# Mutations in a minibinder against an Ignavibacteria hemerythrin domain-containing protein

The starting design was a helical, 63-residue minibinder, modelled against a mostly helical surface of a hemerythrin domain-containing protein from an Ignavibacteria bacterium.

Target sequence: MTGTLTNLMKEHERALVQMTFLIDAASRIYKQGFSNEDMNVIRGSVDYIAADFHNHCENEERKIYPGLKSYVSDFSLQSFKDEHRQITQSLELLKQLMPGVNENPAYGGLALELKTKAREFAHLFSNHIQKENDCFYLMAKDILPQKTLTQIFKNWKQK

Starting design: MTPEERREFKRNIREILKNTSDEKKFAVDVMLSAAEFPEARKEFKKMNKKEIIEDAKEFAKED

Predicted starting complex, target first:
């Protein structure tokens, strides 16, 4: 596995850590009651994912996916792109719930809705990342010639 | 894997067989479909390309 593919995988890993902070904080608010600290954790994780992972997805679609066209069906590549959009939409819905939770800290119904949306996001997010990891790993291991693998991933993180 | 999950995965594999003749693309598409099912994912992750293709084709023939 090339060093640039390893860096892409590390970006996935960092994003999943942020997702874990998000869902744990939402669960704590629901189970134990509102805290500013937990809401700050959620806001930090949402902001990280909304900016950093969005750029990651755009770079995948621009720099990686075009090189995969000979090795991945058009349907599967489109599904990855659609999942990027679904993740963005799910995160925006979650973000829209946060002001109401802050304004109504004693109202358990909003805390439940926040937790539910965080879990829905986490399912989409982790499933998407897992599928990409599995795909790229199989390609690196058994499908791509070493020169092709290097060529596809050489531009990761170059601007 | 529940019987319903098994039937759904089998339908997905049969659809991939209909639509994908390139072996490299078939193996990748099978892996991506398997990722939706934890037990299938675990099995297919340890296989190489040839094993993925052969196992998926055998699975698609089952009743």
């Amino acid at each position: 596995m090339t060093g640039t593919l390893t860096n892409l995988m590390k970006e996935h890993e960092r994003a999943l850590v942020q997702m874990t902070f998000l869902i744990d904080a939402a669960s704590r608010i629901y189970k134990q009651g509102f805290s500013n600290e937990d809401m700050n954790v959620i806001r930090g994780s949402v902001d990280y994912i909304a900016a950093d992972f969005h750029n990651h997805c755009e770079n995948e679609e621009r720099k990686i996916y075009p090189g995969l066209k000979s090795y991945v069906s058009d349907f599967s590549l489109q599904s990855f792109k659609d999942e990027h959009r679904q993740i963005t939409q799910s995160l925006e819905l979650l973000k829209q719930l946060m002001p109401g939770v802050n304004e109504n800290p004693a109202y358990g119904g909003l805390a439940l809705e926040l937790k539910t949306k965080a879990r829905e996001f986490a399912h989409l997010f982790s499933n998407h990342i897992q599928k990409e990891n599995d795909c790229f790993y199989l390609m690196a291991k058994d499908i791509l010639p070493q020169k092709t693998l290097t060529q596809i991933f050489k531009n990761w993180k170059q601007k | 894997m529940t019987p319903e999950e098994r039937r759904e995965f089998k339908r997905n594999i049969r659809e991939i067989l209909k639509n994908t003749s390139d072996e490299k693309k078939f193996a990748v598409d099978v892996m991506l479909s398997a990722a939706e099912f934890p037990e299938a994912r675990k099995e297919f992750k340890k296989m190489n390309k040839k094993e993925i293709i052969e196992d998926a084709k055998e699975f698609a023939k089952e009743d």

Binder helix 2 supplied most contacts, running from target Y71 and V72 past L138 and F80 to K131. Helix 3 met target D134, and helix 4 met L138, D142 and I143. Throughout, residues numbered above 63 belong to the target and all others to the binder. All structures and effects on binding came from prediction, not laboratory measurement.

Each round mutated the running best, which was replaced only where stated.

## Round 1: D22→H + A27→G

Loop residue D22 had no stable target contact, and A27 in helix 2 grazed L138. The pair was predicted to diminish binding greatly, and no reliable pose emerged. Glycine may have destabilized the helix, although its effect was not isolated.

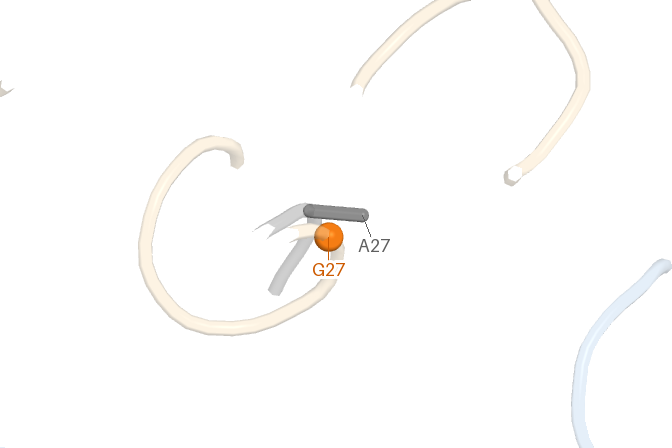
A27→G, with no target residue near enough to draw; close-ups show old side chains in gray, new ones in orange and target residues in blue. Only one of the repeated predictions is pictured each time, with dashes for its possible hydrogen bonds; the text counts only contacts that most of the models share.

## Round 2: L32→I + N48→Q

L32 in helix 2 rested against target F80 and K131, while loop residue N48 brushed D142. Predicted binding was essentially unchanged. I32 kept both partners and added C135, and Q48 remained peripheral. Elsewhere, K45 gained a salt bridge to D134 and E36 lost its hydrogen bond to N127. The site apparently tolerated another aliphatic side chain of leucine's size.

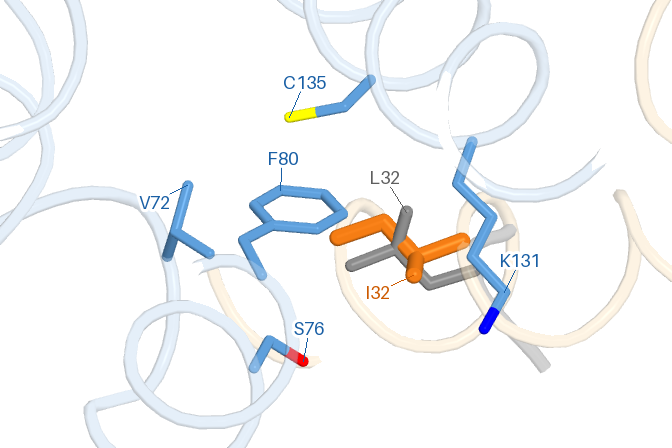
L32→I with target V72, S76, F80, K131 and C135.

## Round 3: V28→L + M31→K

On helix 2, V28 contacted target V72, and M31 lay against D134 and L138. The calculation strongly disfavored these mutations and could not place the binder with confidence. Burying lysine's charge beside hydrophobic L138 was a plausible cause, though L28 may have contributed.

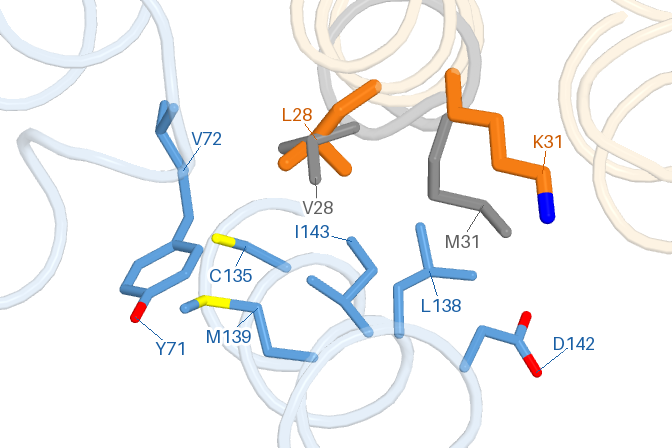
V28→L + M31→K with target residues including V72, C135, L138 and M139.

## Round 4: M31→F + A35→Y + K49→A

M31 touched target D134 and L138, and A35, a turn further along, touched only K131. K49 in helix 4 contacted I143 and hydrogen-bonded through its backbone to D142. The combination was predicted to boost binding and became the running best.

F31 additionally reached C135, while Y35 spread across Q130, K131 and D134 and hydrogen-bonded to D134. A49 kept the backbone bond and rested on D142. Elsewhere, K24 bonded to the I143 backbone, V28 reached I143 and L32 reached C135, although E36 and R41 lost polar contacts. The aromatic rings probably filled the interface more completely, but no mutation could be credited alone.

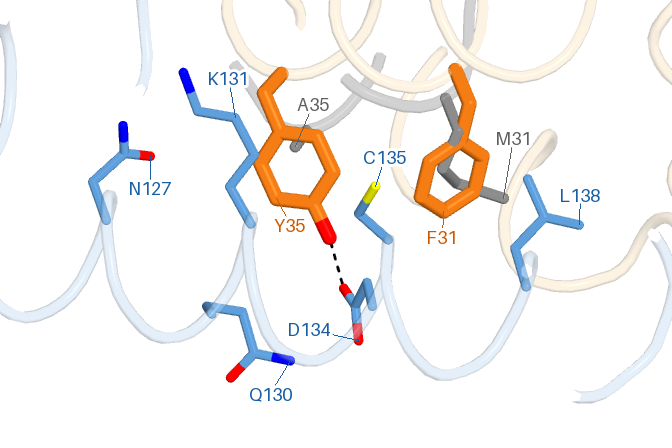
A35→Y + M31→F with target Q130, K131, D134, C135 and L138.

## Round 5: V28→L + L32→S

V28 sat against target V72, M139 and I143, and L32 against F80, K131 and C135. The modelled interaction got weaker. L28 retained valine's partners, whereas S32 exchanged its packing for a hydrogen bond to K131. That bond probably failed to compensate for uncovering hydrophobic surface around F80.

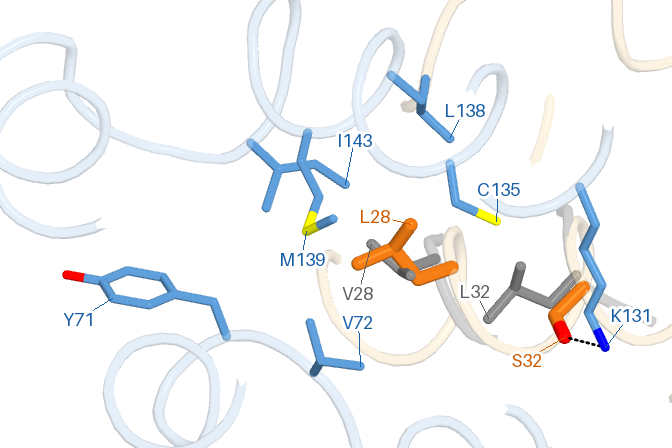
V28→L + L32→S with target V72, K131, C135, M139 and I143.

## Round 6: L32→Y + K45→R + A49→K

L32 occupied the site by target F80, K45 in helix 3 formed a salt bridge with D134, and A49 met D142. The predicted effect was strongly negative. Y32 reached S79 and hydrogen-bonded to E83 but left C135. R45 preserved the salt bridge, and K49 touched I143, while the K24 bond and V28 contact to I143 disappeared. Tyrosine's bulk may have displaced helix 2.

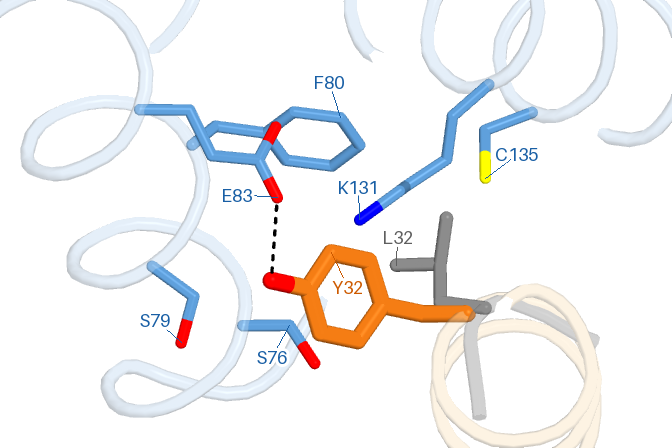
L32→Y with target S79, F80, E83, K131 and C135.

## Round 7: D29→L + F31→K + Y35→R

D29 in helix 2 hydrogen-bonded to target S73 and S76, while F31 and Y35 covered the stretch from Q130 to L138. Their replacement was computed to be highly unfavorable, leaving no dependable pose. Leucine could not supply aspartate's side-chain hydrogen bonds, and flexible cations probably substituted poorly for the rings, especially near positively charged K131.

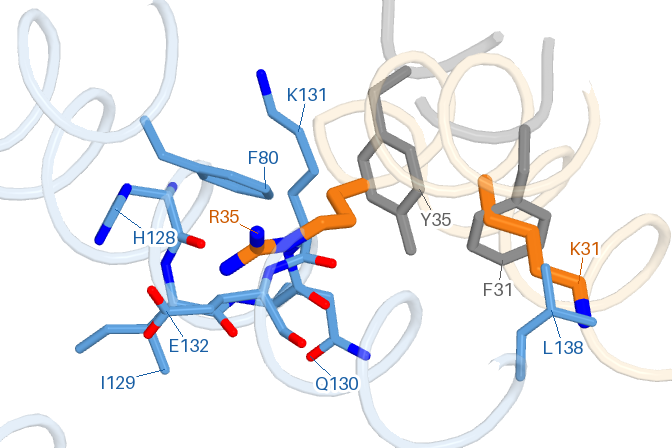
Y35→R + F31→K, laid onto the earlier design's pose, with target F80, Q130, K131 and L138.

## Round 8: F31→W + R41→K

F31 contacted target D134, C135 and L138, whereas R41 in helix 3 only skimmed N127. The modelled interaction got much weaker. W31 lost C135, and K41 scarcely reached Q130. The K24 bond and V28 contact to I143 also vanished, as did K45's packing against D134. Tryptophan may have been too large to sit where phenylalanine had.

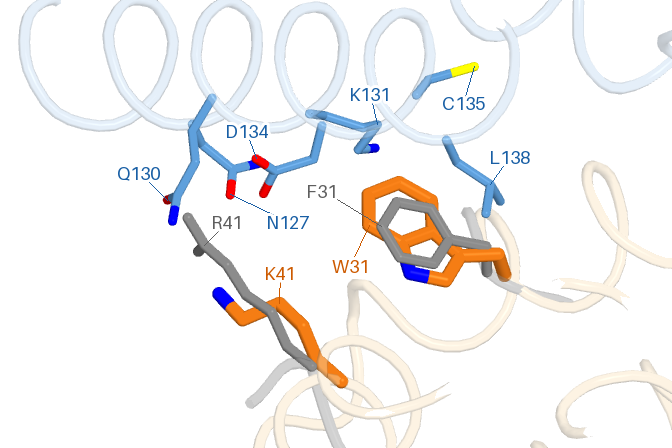
F31→W + R41→K with target N127, Q130, D134, C135 and L138.

## Round 9: M47→Y + A49→R

Loop residue M47 lightly touched target L138 and K141, and A49 lay against D142. The calculation disfavored the pair. Y47 nevertheless hydrogen-bonded to D134 and contacted Y137, L138 and K141, while R49 added a salt bridge and hydrogen bond to D142. Apart from F31 losing C135, the contacts offered no explanation.

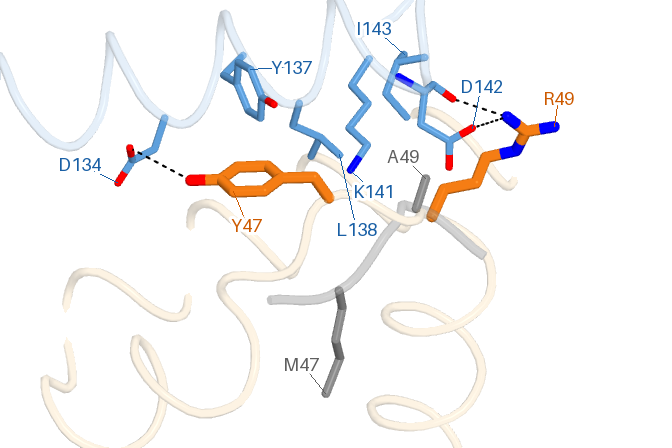
A49→R + M47→Y with target D134, Y137, L138, K141, D142 and I143.

## Round 10: S33→F + R41→Y

S33 in helix 2 made no lasting target contact, and R41 sat at the fringe by N127. These mutations were predicted to diminish binding sharply. F33 stayed off the target, Y41 hydrogen-bonded to D134, and V28 lost I143. The added bulk might have shifted the binder's helices, but the contacts did not explain so large a decline.

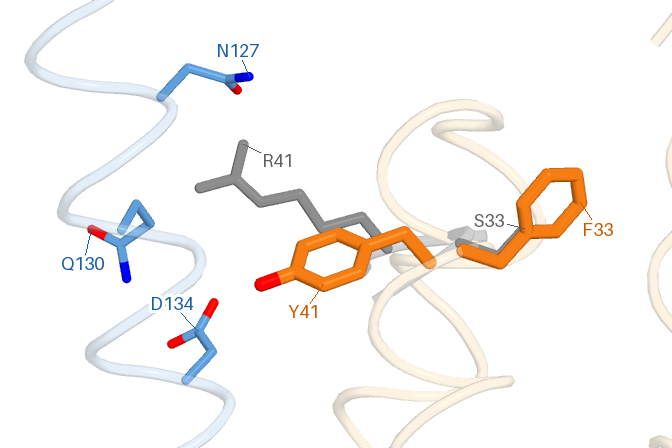
R41→Y + S33→F with target N127, Q130 and D134.

## Round 11: V30→A + A40→L

Neither V30 in helix 2 nor A40 in helix 3 consistently touched the target. The predicted effect was positive, and both mutations joined those of round 4 in the running best.

The new residues also stayed off the target. However, Y35 gained a hydrogen bond to the Q130 backbone and E36 recovered its salt bridge with K131, while F31 lost C135. The benefit was presumably indirect, perhaps through altered packing between the binder's helices.

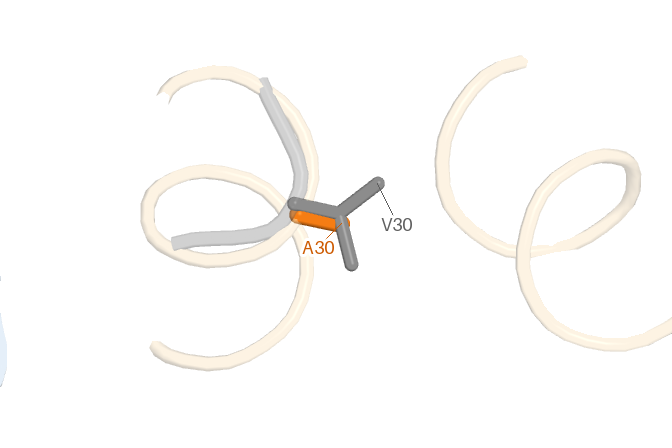
V30→A, with no target residue close enough to be shown.

## Round 12: K25→M + K45→R

K25 in helix 2 leaned on target Y71 and V72, and K45 paired with D134. The change was computed to be about neutral. M25 extended to S70 and S73, R45 maintained the salt bridge, and Y35 lost its bond to Q130. Position 25 seemed not to require a charge, and either cation appeared to serve at 45.

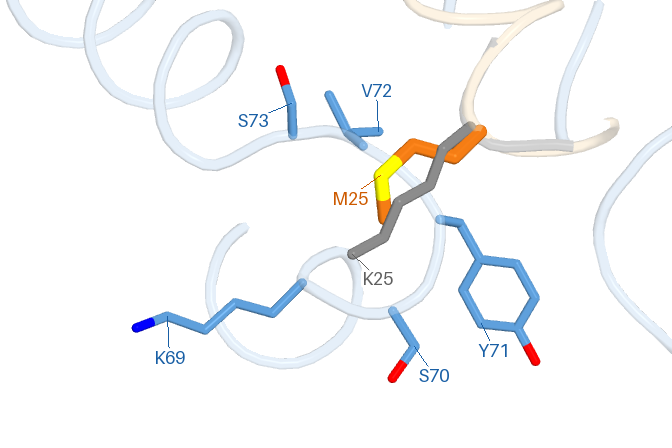
K25→M with target K69, S70, Y71, V72 and S73.

## Round 13: F31→L + F44→Y

F31 rested on target D134 and L138, while F44 in helix 3 had no persistent target contact. The predicted effect was negative. L31 kept the same partners and Y44 gained none, but K24 lost its bond to I143, V28 lost I143 and L32 lost C135. The smaller leucine may have seated helix 2 less well, although Y44 could have disturbed the binder's own packing.

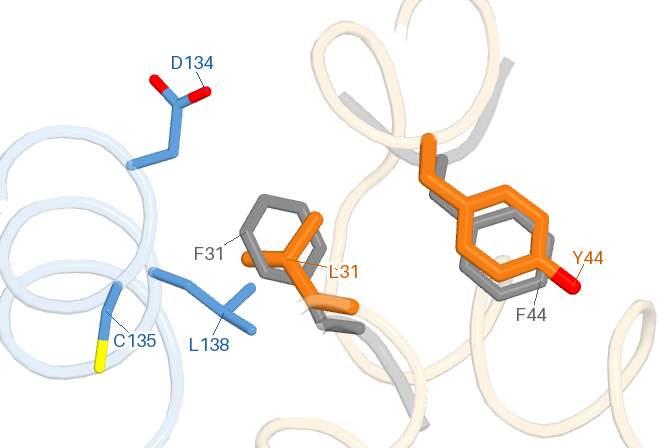
F31→L + F44→Y with target D134, C135 and L138.

## Round 14: F31→M + Y35→K + N48→T

F31 lay on target D134 and L138, Y35 hydrogen-bonded to Q130 and D134, and N48 grazed K141 and D142. The calculation heavily disfavored the set. M31 and T48 kept their predecessors' contacts, but K35 touched only N127 and K131, without tyrosine's hydrogen bonds. K24, V28 and L32 suffered the same losses as in round 13. Removing both rings probably outweighed gains such as a salt bridge between R41 and D134.

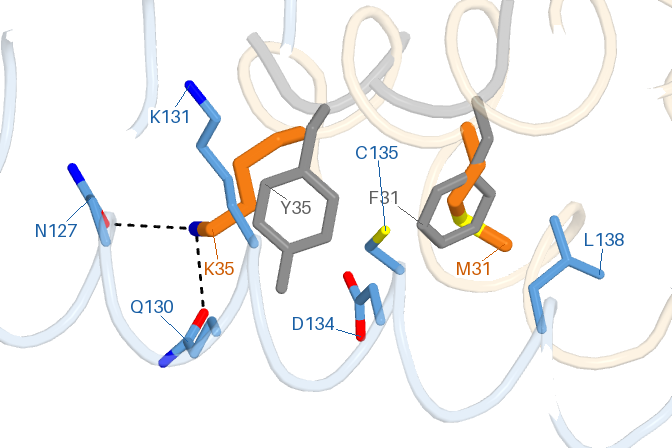
Y35→K + F31→M with target N127, Q130, K131, D134 and L138.

## Round 15: K24→R + A27→Q + E36→H

K24 hydrogen-bonded to the backbone of target I143, and A27 brushed L138 and I143. Further along helix 2, E36 paired with K131 while lying near the like-charged E83. The mutations were computed to be very unfavorable. R24 contacted Y71 and I143 without the hydrogen bond, Q27 pressed against I143, and H36 hardly reached K131. Lost polar anchors at both ends of the helix, or crowding at position 27, could have been responsible.

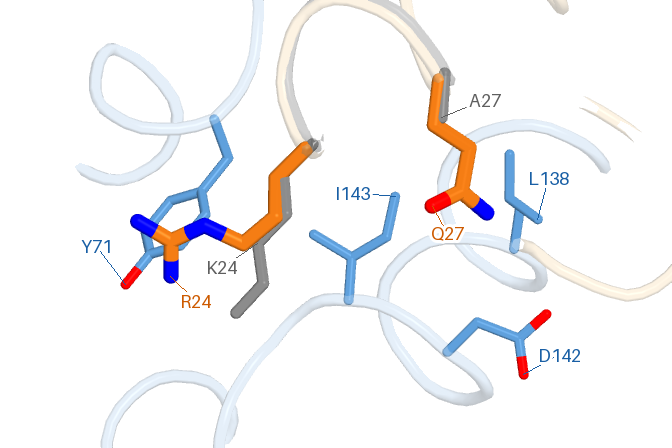
K24→R + A27→Q with target Y71, L138, D142 and I143.

## Round 16: M47→I + A49→Y

M47 made marginal contact with target K141, and A49 held its backbone bond to D142. The modelled interaction became far weaker. I47 gained Y137 and L138, and Y49 added I143, but E36 lost its salt bridge. As in round 9, extra contacts at this edge brought no predicted benefit, and the size of the decline remained unexplained.

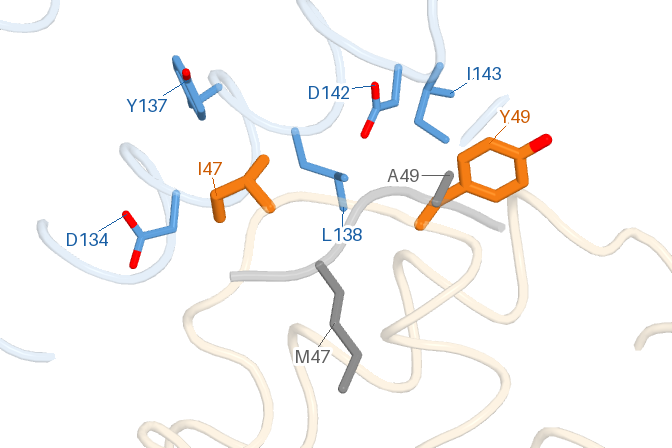
A49→Y + M47→I with target Y137, L138, D142 and I143.

## Round 17: F31→E + R41→L

F31 covered target D134 and L138, and R41 hydrogen-bonded to N127. The pair was predicted to diminish binding severely. E31 retained only L138, L41 left the target, and the K24, V28 and L32 losses of round 13 recurred. A carboxylate was probably repelled by D134 and poorly suited to nonpolar L138.

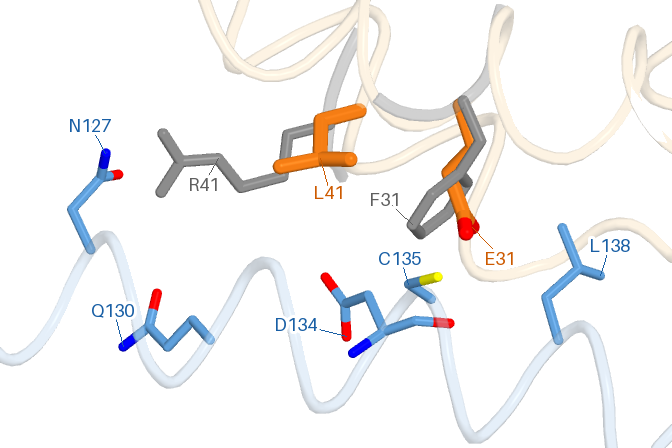
F31→E + R41→L with target N127, Q130, D134, C135 and L138.

## Final design: V30→A + M31→F + A35→Y + A40→L + K49→A

The best design overall was that of round 11, which the calculation strongly favored over the start.

Final sequence: MTPEERREFKRNIREILKNTSDEKKFAVDAFLSAYEFPELRKEFKKMNAKEIIEDAKEFAKED

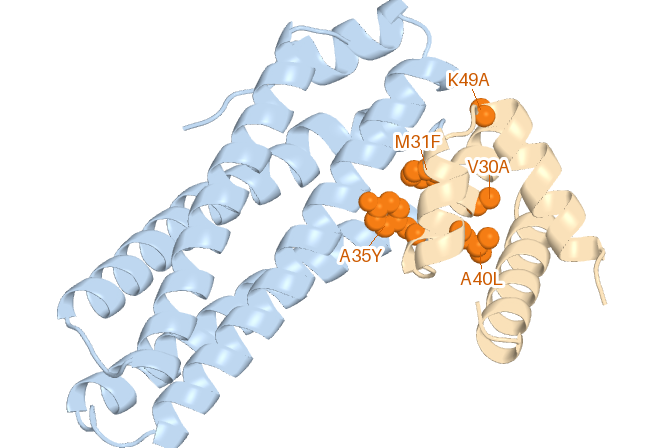
The whole final complex, with the target in pale blue, the binder in pale orange and side chains that differ from the start as orange spheres.

## What the predictions favored

The predictions favored an interface carried by binder helix 2, with a hydrophobic center and polar anchors around it. The center comprised valine at 28 against target V72, M139 and I143, phenylalanine at 31 against D134 and L138, and leucine or isoleucine at 32 against F80, K131 and C135. Tyrosine at 35 combined broad packing with hydrogen bonds to Q130 and D134.

The favored anchors linked K24 to the target's I143 backbone, D29 to S73 and S76, E36 to K131, R41 to N127, and lysine or arginine at 45 to D134. Alanine sufficed at 49, whose bond to D142 used the backbone, and I52 helped cover L138. The pairing of A30 and L40 was favorable without touching the target.

The calculation disfavored variants with a charge, tryptophan or a nonaromatic residue at 31, serine or tyrosine at 32, or a cation at 35. It also disfavored those that replaced A27 or R41, or added contacts through 47 and 49. Because every round combined mutations, these preferences for individual positions remained inferences.